# Designing a minibinder against SixA from Litorivicinus lipolyticus

The target was the phosphohistidine phosphatase SixA from Litorivicinus lipolyticus, or possibly one domain of it.

Target sequence: MIVLIRHGHAEPGGPDAQRALSDSGRAEVMATAGWLDGLNLDKPRWFSSPYLRAQQTARLLGGVPELVRQVTPDTASSDAEKALSARYAGDTIVCFHQPLLASLVFRWTGDAVAVPTGAGFCLSGDLLAPGWMTLQDTFAP

Its site combined polar and charged residues, including R6, H9, D16, R19 and D74, with the helical stretch from P99 to T109 and the loops around A112 and W132. The binder was a helical, 67-residue miniprotein.

Starting binder: QERRRDRRRRRFSRKYLEKFLQRQLRQFARDRDDESEEGLDRREAALLNEINYFARFMEELEQEAEQ

Structure prediction before any mutation:
């Protein structure tokens, strides 16, 4: 399974890539951690964008993420799919951003989803390709 | 292959694309107050790029269906 997670709410200001999680963002992520534990993933691999708020989200969820440069907010969904396809082996967790997250869910499953900060999306399937994935569960903190 | 192409057509109809785009625009508007100006500019550019990508993707699926 692959689990897509939008980072928690972040403090305003810039530089954008260095915005840290807010107090409310950390609370969102802790709620999402409870949901994630209930999925019973088997030794998942952890990935995040290099943006601070995404890395902090993965760490609060209990992972040590490997950075993927191709899951930034401005990455095209086709480029993100290519990068994630090279890494998808067994249960996988990715912490990253809108609008890319909703684009990938739509691209792989055809589902149009709302993605608030801290939201999680559990997808099943063998290939990260259009029409090959099924949306199994969602969480909004 | 035929089952896979049929599934793609059902999932990516123009009606579902419109629903997806409306959700993305609504989410963008809701997020405005919580984003940096730099971040908002990047999200807008990314959203426009995805709109163009999905329009082309739908054309490809429709061309495959006409064969």
């Amino acid at each position: 399974m692959i689990v897509l997670i939008r980072h928690g709410h972040a403090e305003p200001g810039g530089p954008d890539a260095q915005r840290a999680l807010s107090d409310s963002g950390r609370a969102e992520v802790m709620a999402t951690a409870g949901w994630l534990d209930g999925l019973n993933l088997d030794k998942p691999r952890w990935f995040s964008s290099p943006y601070l708020r995404a890395q902090q989200t993965a760490r609060l969820l209990g992972g040590v993420p490997e950075l993927v440069r191709q899951v930034t907010p401005d990455t095209a969904s086709s480029d993100a799919e290519k990068a994630l396809s090279a890494r998808y082996a067994g249960d996988t967790i990715v912490c990253f951003h809108q609008p890319l997250l909703a684009s990938l869910v739509f691209r792989w499953t055809g589902d149009a989803v709302a993605v608030p900060t801290g939201a999680g999306f559990c997808l099943s399937g063998d290939l990260l390709a259009p029409g090959w994935m099924t949306l199994q569960d969602t969480f909004a903190p | 292959q035929e089952r896979r192409r049929d599934r793609r057509r059902r999932r990516f109809s123009r009606k579902y694309l419109e629903k997806f785009l409306q959700r993305q625009l609504r989410q963008f508007a809701r997020d405005r107050d919580d984003e940096s100006e730099e971040g908002l500019d990047r999200r807008e550019a990314a959203l426009l790029n995805e709109i163009n990508y999905f329009a082309r993707f739908m054309e490809e699926l429709e061309q495959e269906a006409e064969q």

All structures and binding effects here were computed, and none of these binders was made or assayed.

## Design 1: F54Y

F54Y added a hydroxyl to a ring in the binder's third helix. The starting design had no reliably placed complex, so F54 had no known partners. The mutation was predicted to be harmful and was dropped. The variant could not be placed reliably either, leaving the result uncertain and without a structural explanation.

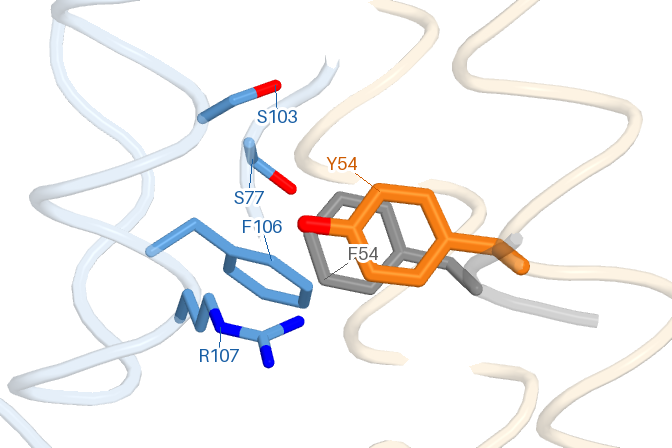
Binder mutation F54Y near target S77, S103, F106 and R107, with the old side chain in gray, the new one in orange and target residues in blue. Each close-up shows one of several predicted models, with close polar atoms joined by dashes; the text goes by what most predictions agree on, which may be fewer bonds.

## Design 2: R11K + E35Y + G39D

These mutations changed the starting binder's first helix, a loop and the third helix, at positions with no assignable contacts. Together they gave a large predicted gain and became the best design so far.

The complex now took a defined shape. Binder K11 hydrogen-bonded to the backbone of target M133, Y35 lay against target R19, and D39 touched target D16 despite their shared negative charge. Since the mutations arrived together, none could be credited individually.

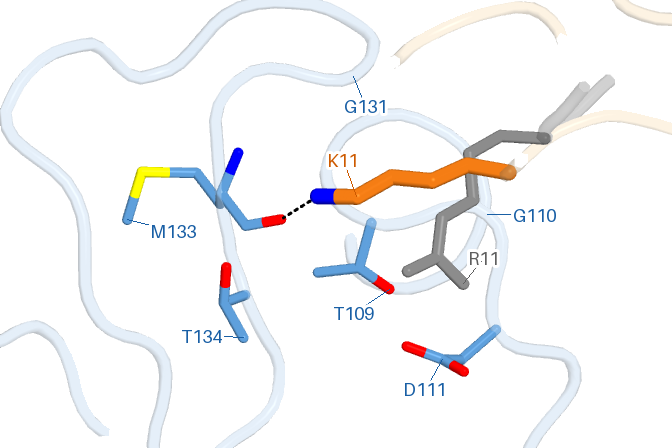
Binder mutation R11K with target T109, G110, D111, G131, M133 and T134.

## Design 3: R23I

Binder R23, in the second helix, touched target A112 and V113 and hydrogen-bonded to the A112 backbone. With isoleucine there, predicted affinity rose, and the mutation was kept.

I23 rested against target A112 and A114. A compact hydrocarbon probably suited these alanines better than a flexible, charged chain, even though the hydrogen bond disappeared and binder F12 lost touch with target P130.

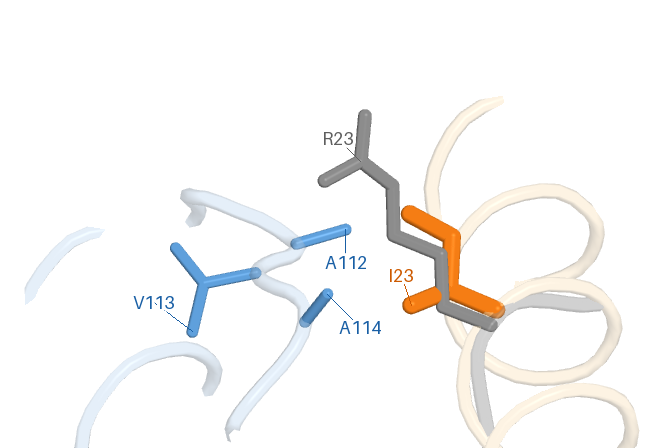
Binder mutation R23I with target A112, V113 and A114.

## Design 4: F20T

Binder F20, also in the second helix, nestled among target A102, S103, F106 and A112. Threonine brought a large predicted loss and was discarded. The binder no longer had a dependable position, suggesting that this small, partly polar side chain could not replace the ring as an anchor.

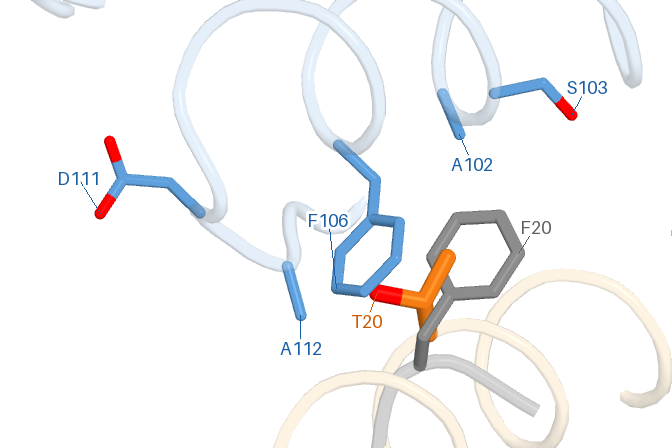
Binder mutation F20T with target A102, S103, F106, D111 and A112.

## Design 5: E50N

From the third helix, binder E50 hydrogen-bonded to both the side chain and backbone of target S77 and touched S103. E50N was predicted to destabilize the complex greatly and was not kept.

N50 retained the bonds to target S77 and added one to S103, while binder F12 regained target P130. The contacts alone therefore did not explain the loss, and the missing negative charge was a possible cause.

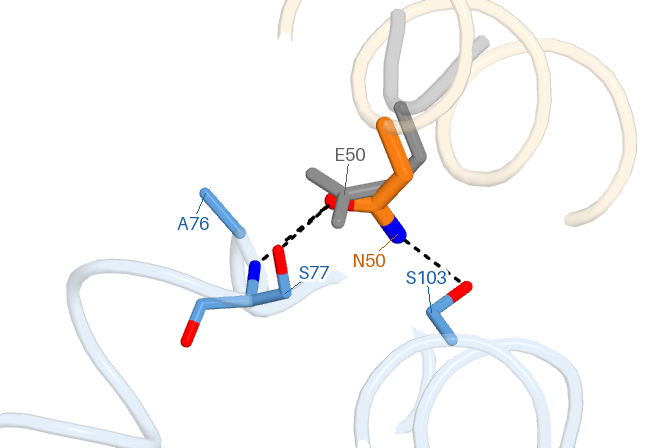
Binder mutation E50N with target A76, S77 and S103.

## Design 6: F20Q

F20Q put a flexible amide in place of the binder ring that met target A102, S103, F106 and A112. This was a much poorer predicted binder, and F20 stayed. Again no trustworthy arrangement emerged. Glutamine had more reach than threonine, but presumably lacked the broad nonpolar face this patch needed.

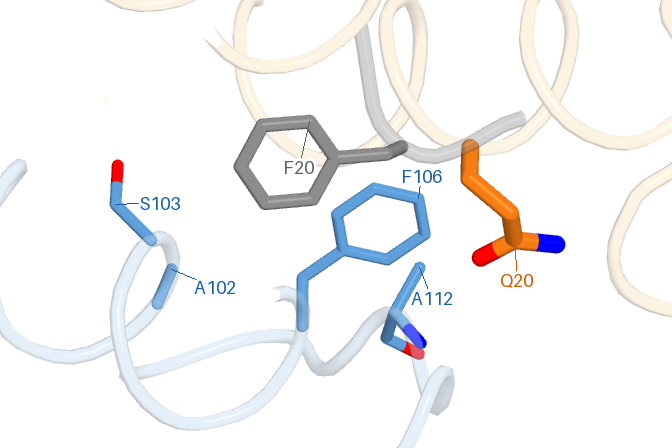
Binder mutation F20Q with target A102, S103, F106 and A112.

## Design 7: R43M

Binder R43, in the third helix, formed a salt bridge with target D16 and touched P73 and P99, but also lay near the positively charged target R53. Methionine was predicted to be helpful and joined the best design so far.

M43 kept only the contact with target P99. Relief from repulsion, or from the cost of partly burying a charge, may have outweighed the lost salt bridge.

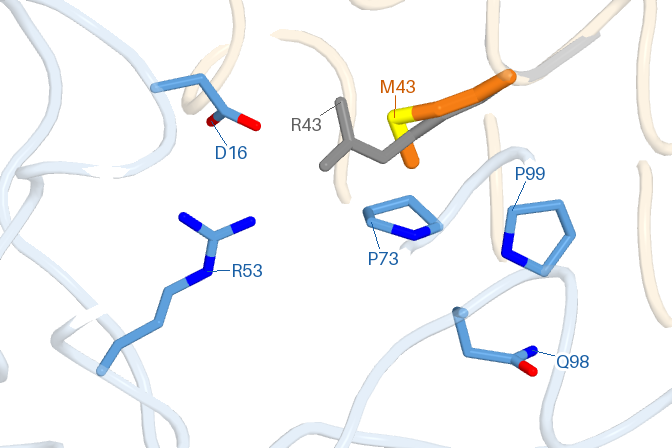
Binder mutation R43M with target D16, R53, P73, Q98 and P99.

## Design 8: L17P + F20V + F54Y

All three original binder residues touched target F106. F20 also met target A102, S103 and A112, and F54 reached R107. Predicted affinity fell sharply, and the set was rejected.

The complex could not be modelled with confidence. Proline could have disrupted the second helix, and valine offered less surface than phenylalanine, but the effects could not be separated.

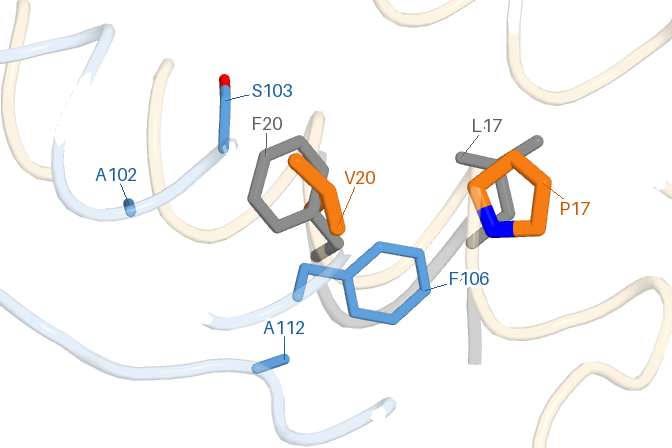
Binder mutations F20V and L17P with target A102, S103, F106 and A112.

## Design 9: E50D

E50D shortened the binder's acidic side chain that bonded to target S77 and touched S103. It was predicted to be harmless but no improvement, so E50 remained.

D50 preserved the bonds to target S77 and added one to S103. Elsewhere, binder Q27 bonded to the target V115 backbone and Y35 left target R19. Aspartate and asparagine are nearly the same size and had the same hydrogen-bond partners, so their different outcomes pointed to charge. Target S77 sits at the start of a helix, where backbone NH groups often favor a carboxylate.

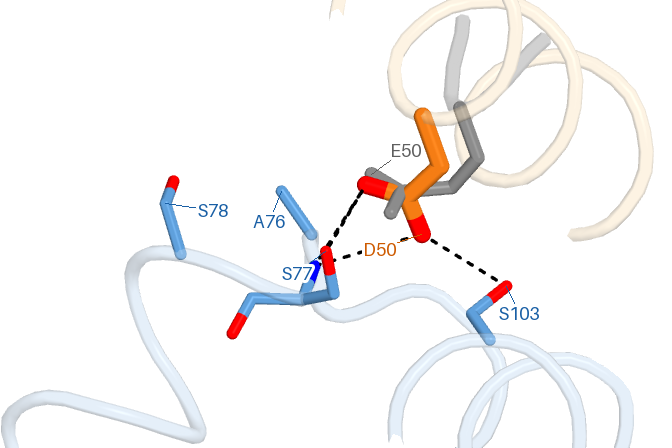
Binder mutation E50D with target A76, S77, S78 and S103.

## Design 10: R4Q

Binder R4, in the first helix, leaned against target W132. Glutamine left predicted affinity essentially unchanged and was not adopted. Q4 still touched the tryptophan, while binder R8 gained target P130 and G131 and F12 lost G131. Position 4 apparently did not need a positive charge.

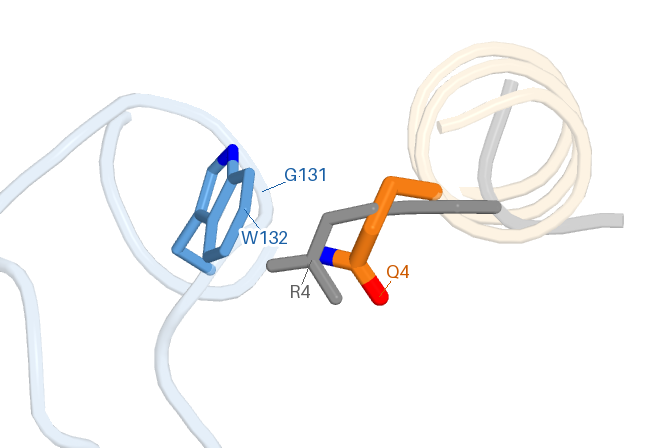
Binder mutation R4Q with target G131 and W132.

## Design 11: Y35Q

Binder Y35, in the loop before the third helix, lay against target D16 and R19. Glutamine caused a large predicted loss, so tyrosine was retained.

Q35 only grazed those residues. A broad aromatic ring probably covered this charged patch better, and such rings can interact favorably with arginine. This supported a role for tyrosine in design 2, without showing what the other mutations had contributed.

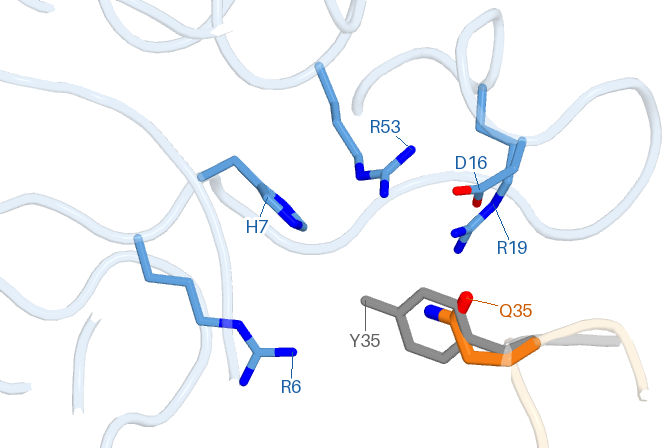
Binder mutation Y35Q with target R6, H7, D16, R19 and R53.

## Design 12: L17R

Binder L17, at the start of the second helix, touched target F106. Arginine was predicted to be very harmful and was dropped. The binder lost its well-defined placement, plausibly because a charged group could not replace leucine in the nonpolar cluster around that ring.

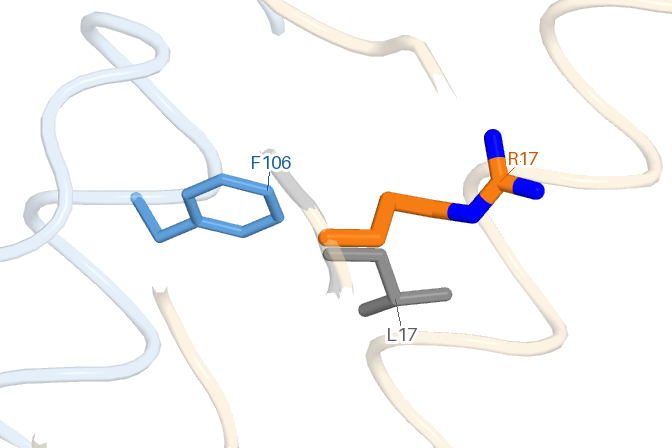
Binder mutation L17R with target F106.

## Design 13: Y16K

The neighboring binder residue, Y16, made only glancing contact with target F106. Y16K was predicted to stabilize the complex and was carried forward.

K16 settled against target F106. Binder R8 and K11 also gained contact with target G131, K11 bonding to its backbone while leaving G110. Lysine may have laid its hydrocarbon stem along the ring with its charge exposed, though the adjustments in the first helix could also explain the gain.

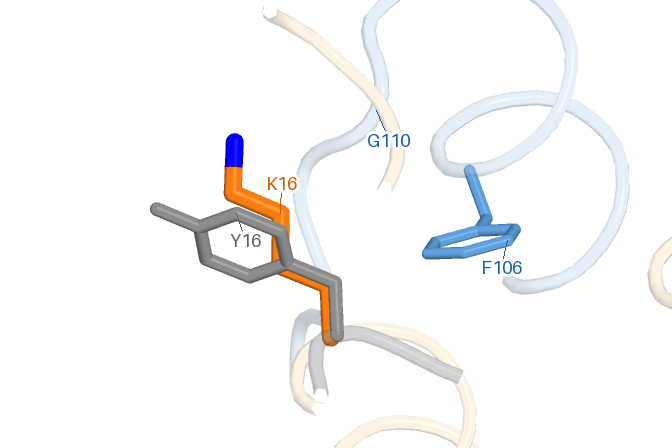
Binder mutation Y16K with target F106 and G110.

## Design 14: L25F + D31E + L47I

In the binder's second helix, L25 had no lasting target contact and D31 formed a salt bridge with target R6. L47, in the third helix, also lacked a steady partner. The combination was a poorer predicted binder and was set aside.

F25 remained unengaged, E31 kept the salt bridge and I47 reached target P99. Binder Q27 gained a bond to target Q98, but F20 lost target A112, D34 its bond to H9, and Y35 its contact with D16. The interface may have shifted unfavorably, with no single mutation identifiable as the cause.

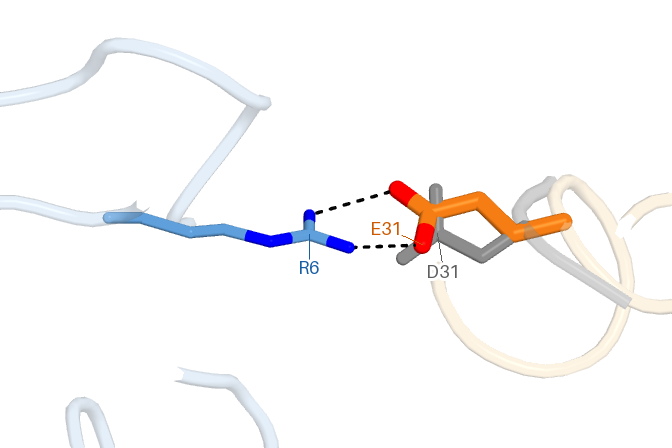
Binder mutation D31E with target R6.

## Design 15: E50R

E50R reversed the charge of the binder residue that met target S77 and S103. Predicted affinity dropped steeply, and glutamate stayed.

R50 abandoned target S77, bonding instead to S103 and the backbones of P73 and T75, and touching P99 and L100. Binder K16 lost target F106, and Y35 lost target D16. The new contacts did not compensate, consistent with a preference for an acid here.

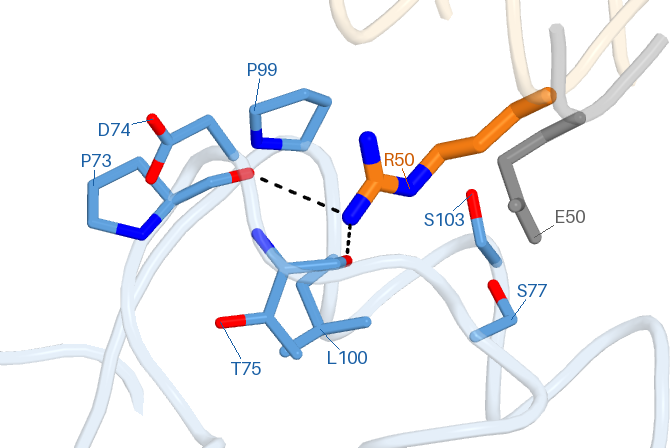
Binder mutation E50R with target P73, D74, T75, S77, P99, L100 and S103.

## Design 16: F20T

F20T returned, now in a binder carrying R43M and Y16K, where F20 still touched target A102, S103, F106 and A112. The result was again a large predicted loss, and it was rejected.

This time the complex was interpretable. T20 reached only target F106 and A112. Binder Q24 touched target A102 but lost its bonds to Q98 and V113, and K16 left target F106. The ring seemed both to fill the patch and to hold its neighbors in position.

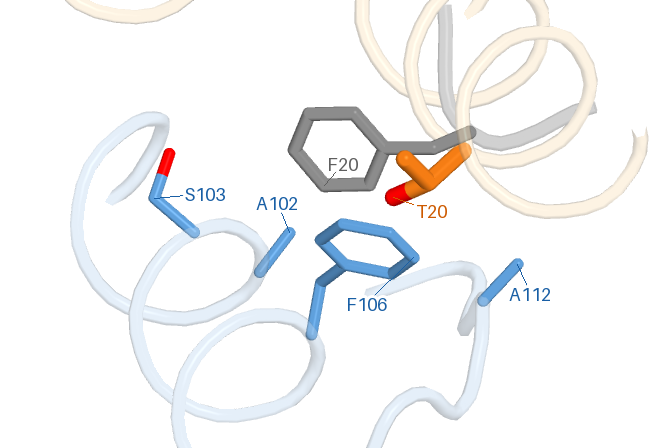
Binder mutation F20T with target A102, S103, F106 and A112.

## Design 17: Y53E

Binder Y53, in the third helix, lay against target R107 and hydrogen-bonded to it. Glutamate was predicted to be neutral for binding and was not taken up. E53 found no stable partner, despite the opposite charge of R107, suggesting that the tyrosine's contacts contributed little.

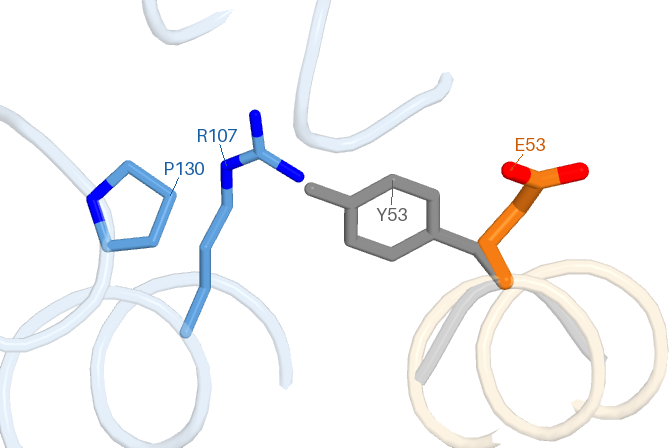
Binder mutation Y53E with target R107 and P130.

## Design 18: Q27W + D34H + E50S

In the second helix, binder Q27 brushed target R6, Q98 and A114 to P116, while D34 hydrogen-bonded to target H9 and, through its backbone, R19. E50 held target S77 and touched S103. Together the mutations were predicted to destabilize the complex severely and were discarded.

W27 met target Q98 and P99, H34 merely touched R19, and S50 bonded to the S77 side chain alone. Binder Q24 traded its bond to target V113 for bonds to P99 and S103, and R42 rested against target D74, while K16 and F20 lost target F106 and A112, respectively. Losing the acid at position 50 fitted earlier results, but the other mutations could also have contributed.

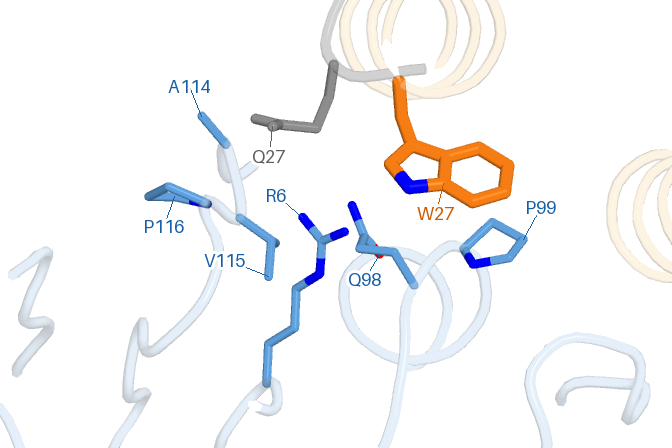
Binder mutation Q27W with target R6, Q98, P99, A114, V115 and P116.

## Design 19: Q24F

Binder Q24, in the second helix, hydrogen-bonded to target Q98 and the V113 backbone. With phenylalanine, predicted affinity fell, and glutamine was retained.

F24 touched target P99 and A102 but could not make those bonds. Binder R7 gained target W132, while R8, K16 and D34 lost their links to target G131, F106 and H9, respectively. The added nonpolar contact probably could not repay the lost polar pairing.

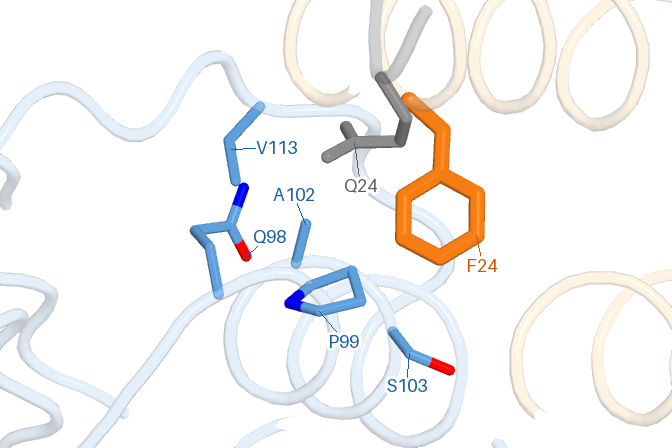
Binder mutation Q24F with target Q98, P99, A102, S103 and V113.

## The final design

The best design overall was design 13, carrying R11K + Y16K + R23I + E35Y + G39D + R43M. It was a much better predicted binder than the start, with a confidently modelled interface.

Final binder: QERRRDRRRRKFSRKKLEKFLQIQLRQFARDRDDYSEEDLDRMEAALLNEINYFARFMEELEQEAEQ

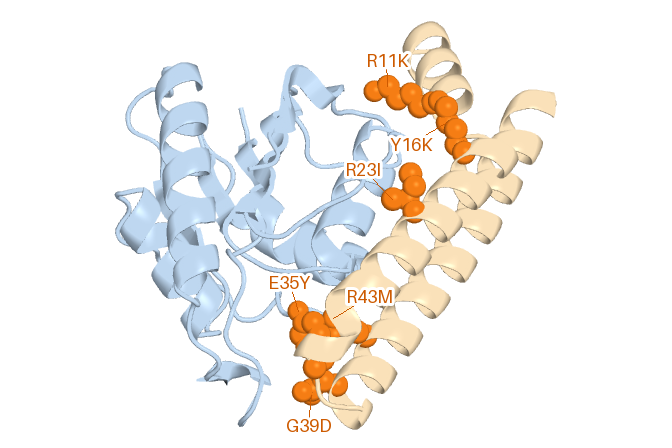
The final complex, with the target in pale blue, the binder in pale orange and side chains that differ from the start as orange spheres.

## What this target wants from a binder

The predictions favored a nonpolar core around target F106, with phenylalanine at binder position 20 and leucine at 17, joined by F12 and F54. Lysine beat tyrosine at neighboring position 16. Isoleucine at 23 suited target A112 and A114, and methionine at 43 suited target P99, both outperforming arginine.

Beyond that core, they favored an acid at binder position 50 facing target S77, tyrosine at 35 against target D16 and R19, and glutamine at 24 bonding to target Q98 and V113. Binder K11, D31, D34 and R42 made further polar links to the target's G131 and M133 backbones, R6, H9 and D74, respectively, but were never varied alone. Binder positions 4 and 53 each tolerated the substitution tried.

The predictions argued against small or polar residues at binder position 20, arginine at 17, phenylalanine at 24, glutamine at 35 and losing the negative charge at 50. New contacts alone were a poor guide, since several designs gained them while predicted affinity fell.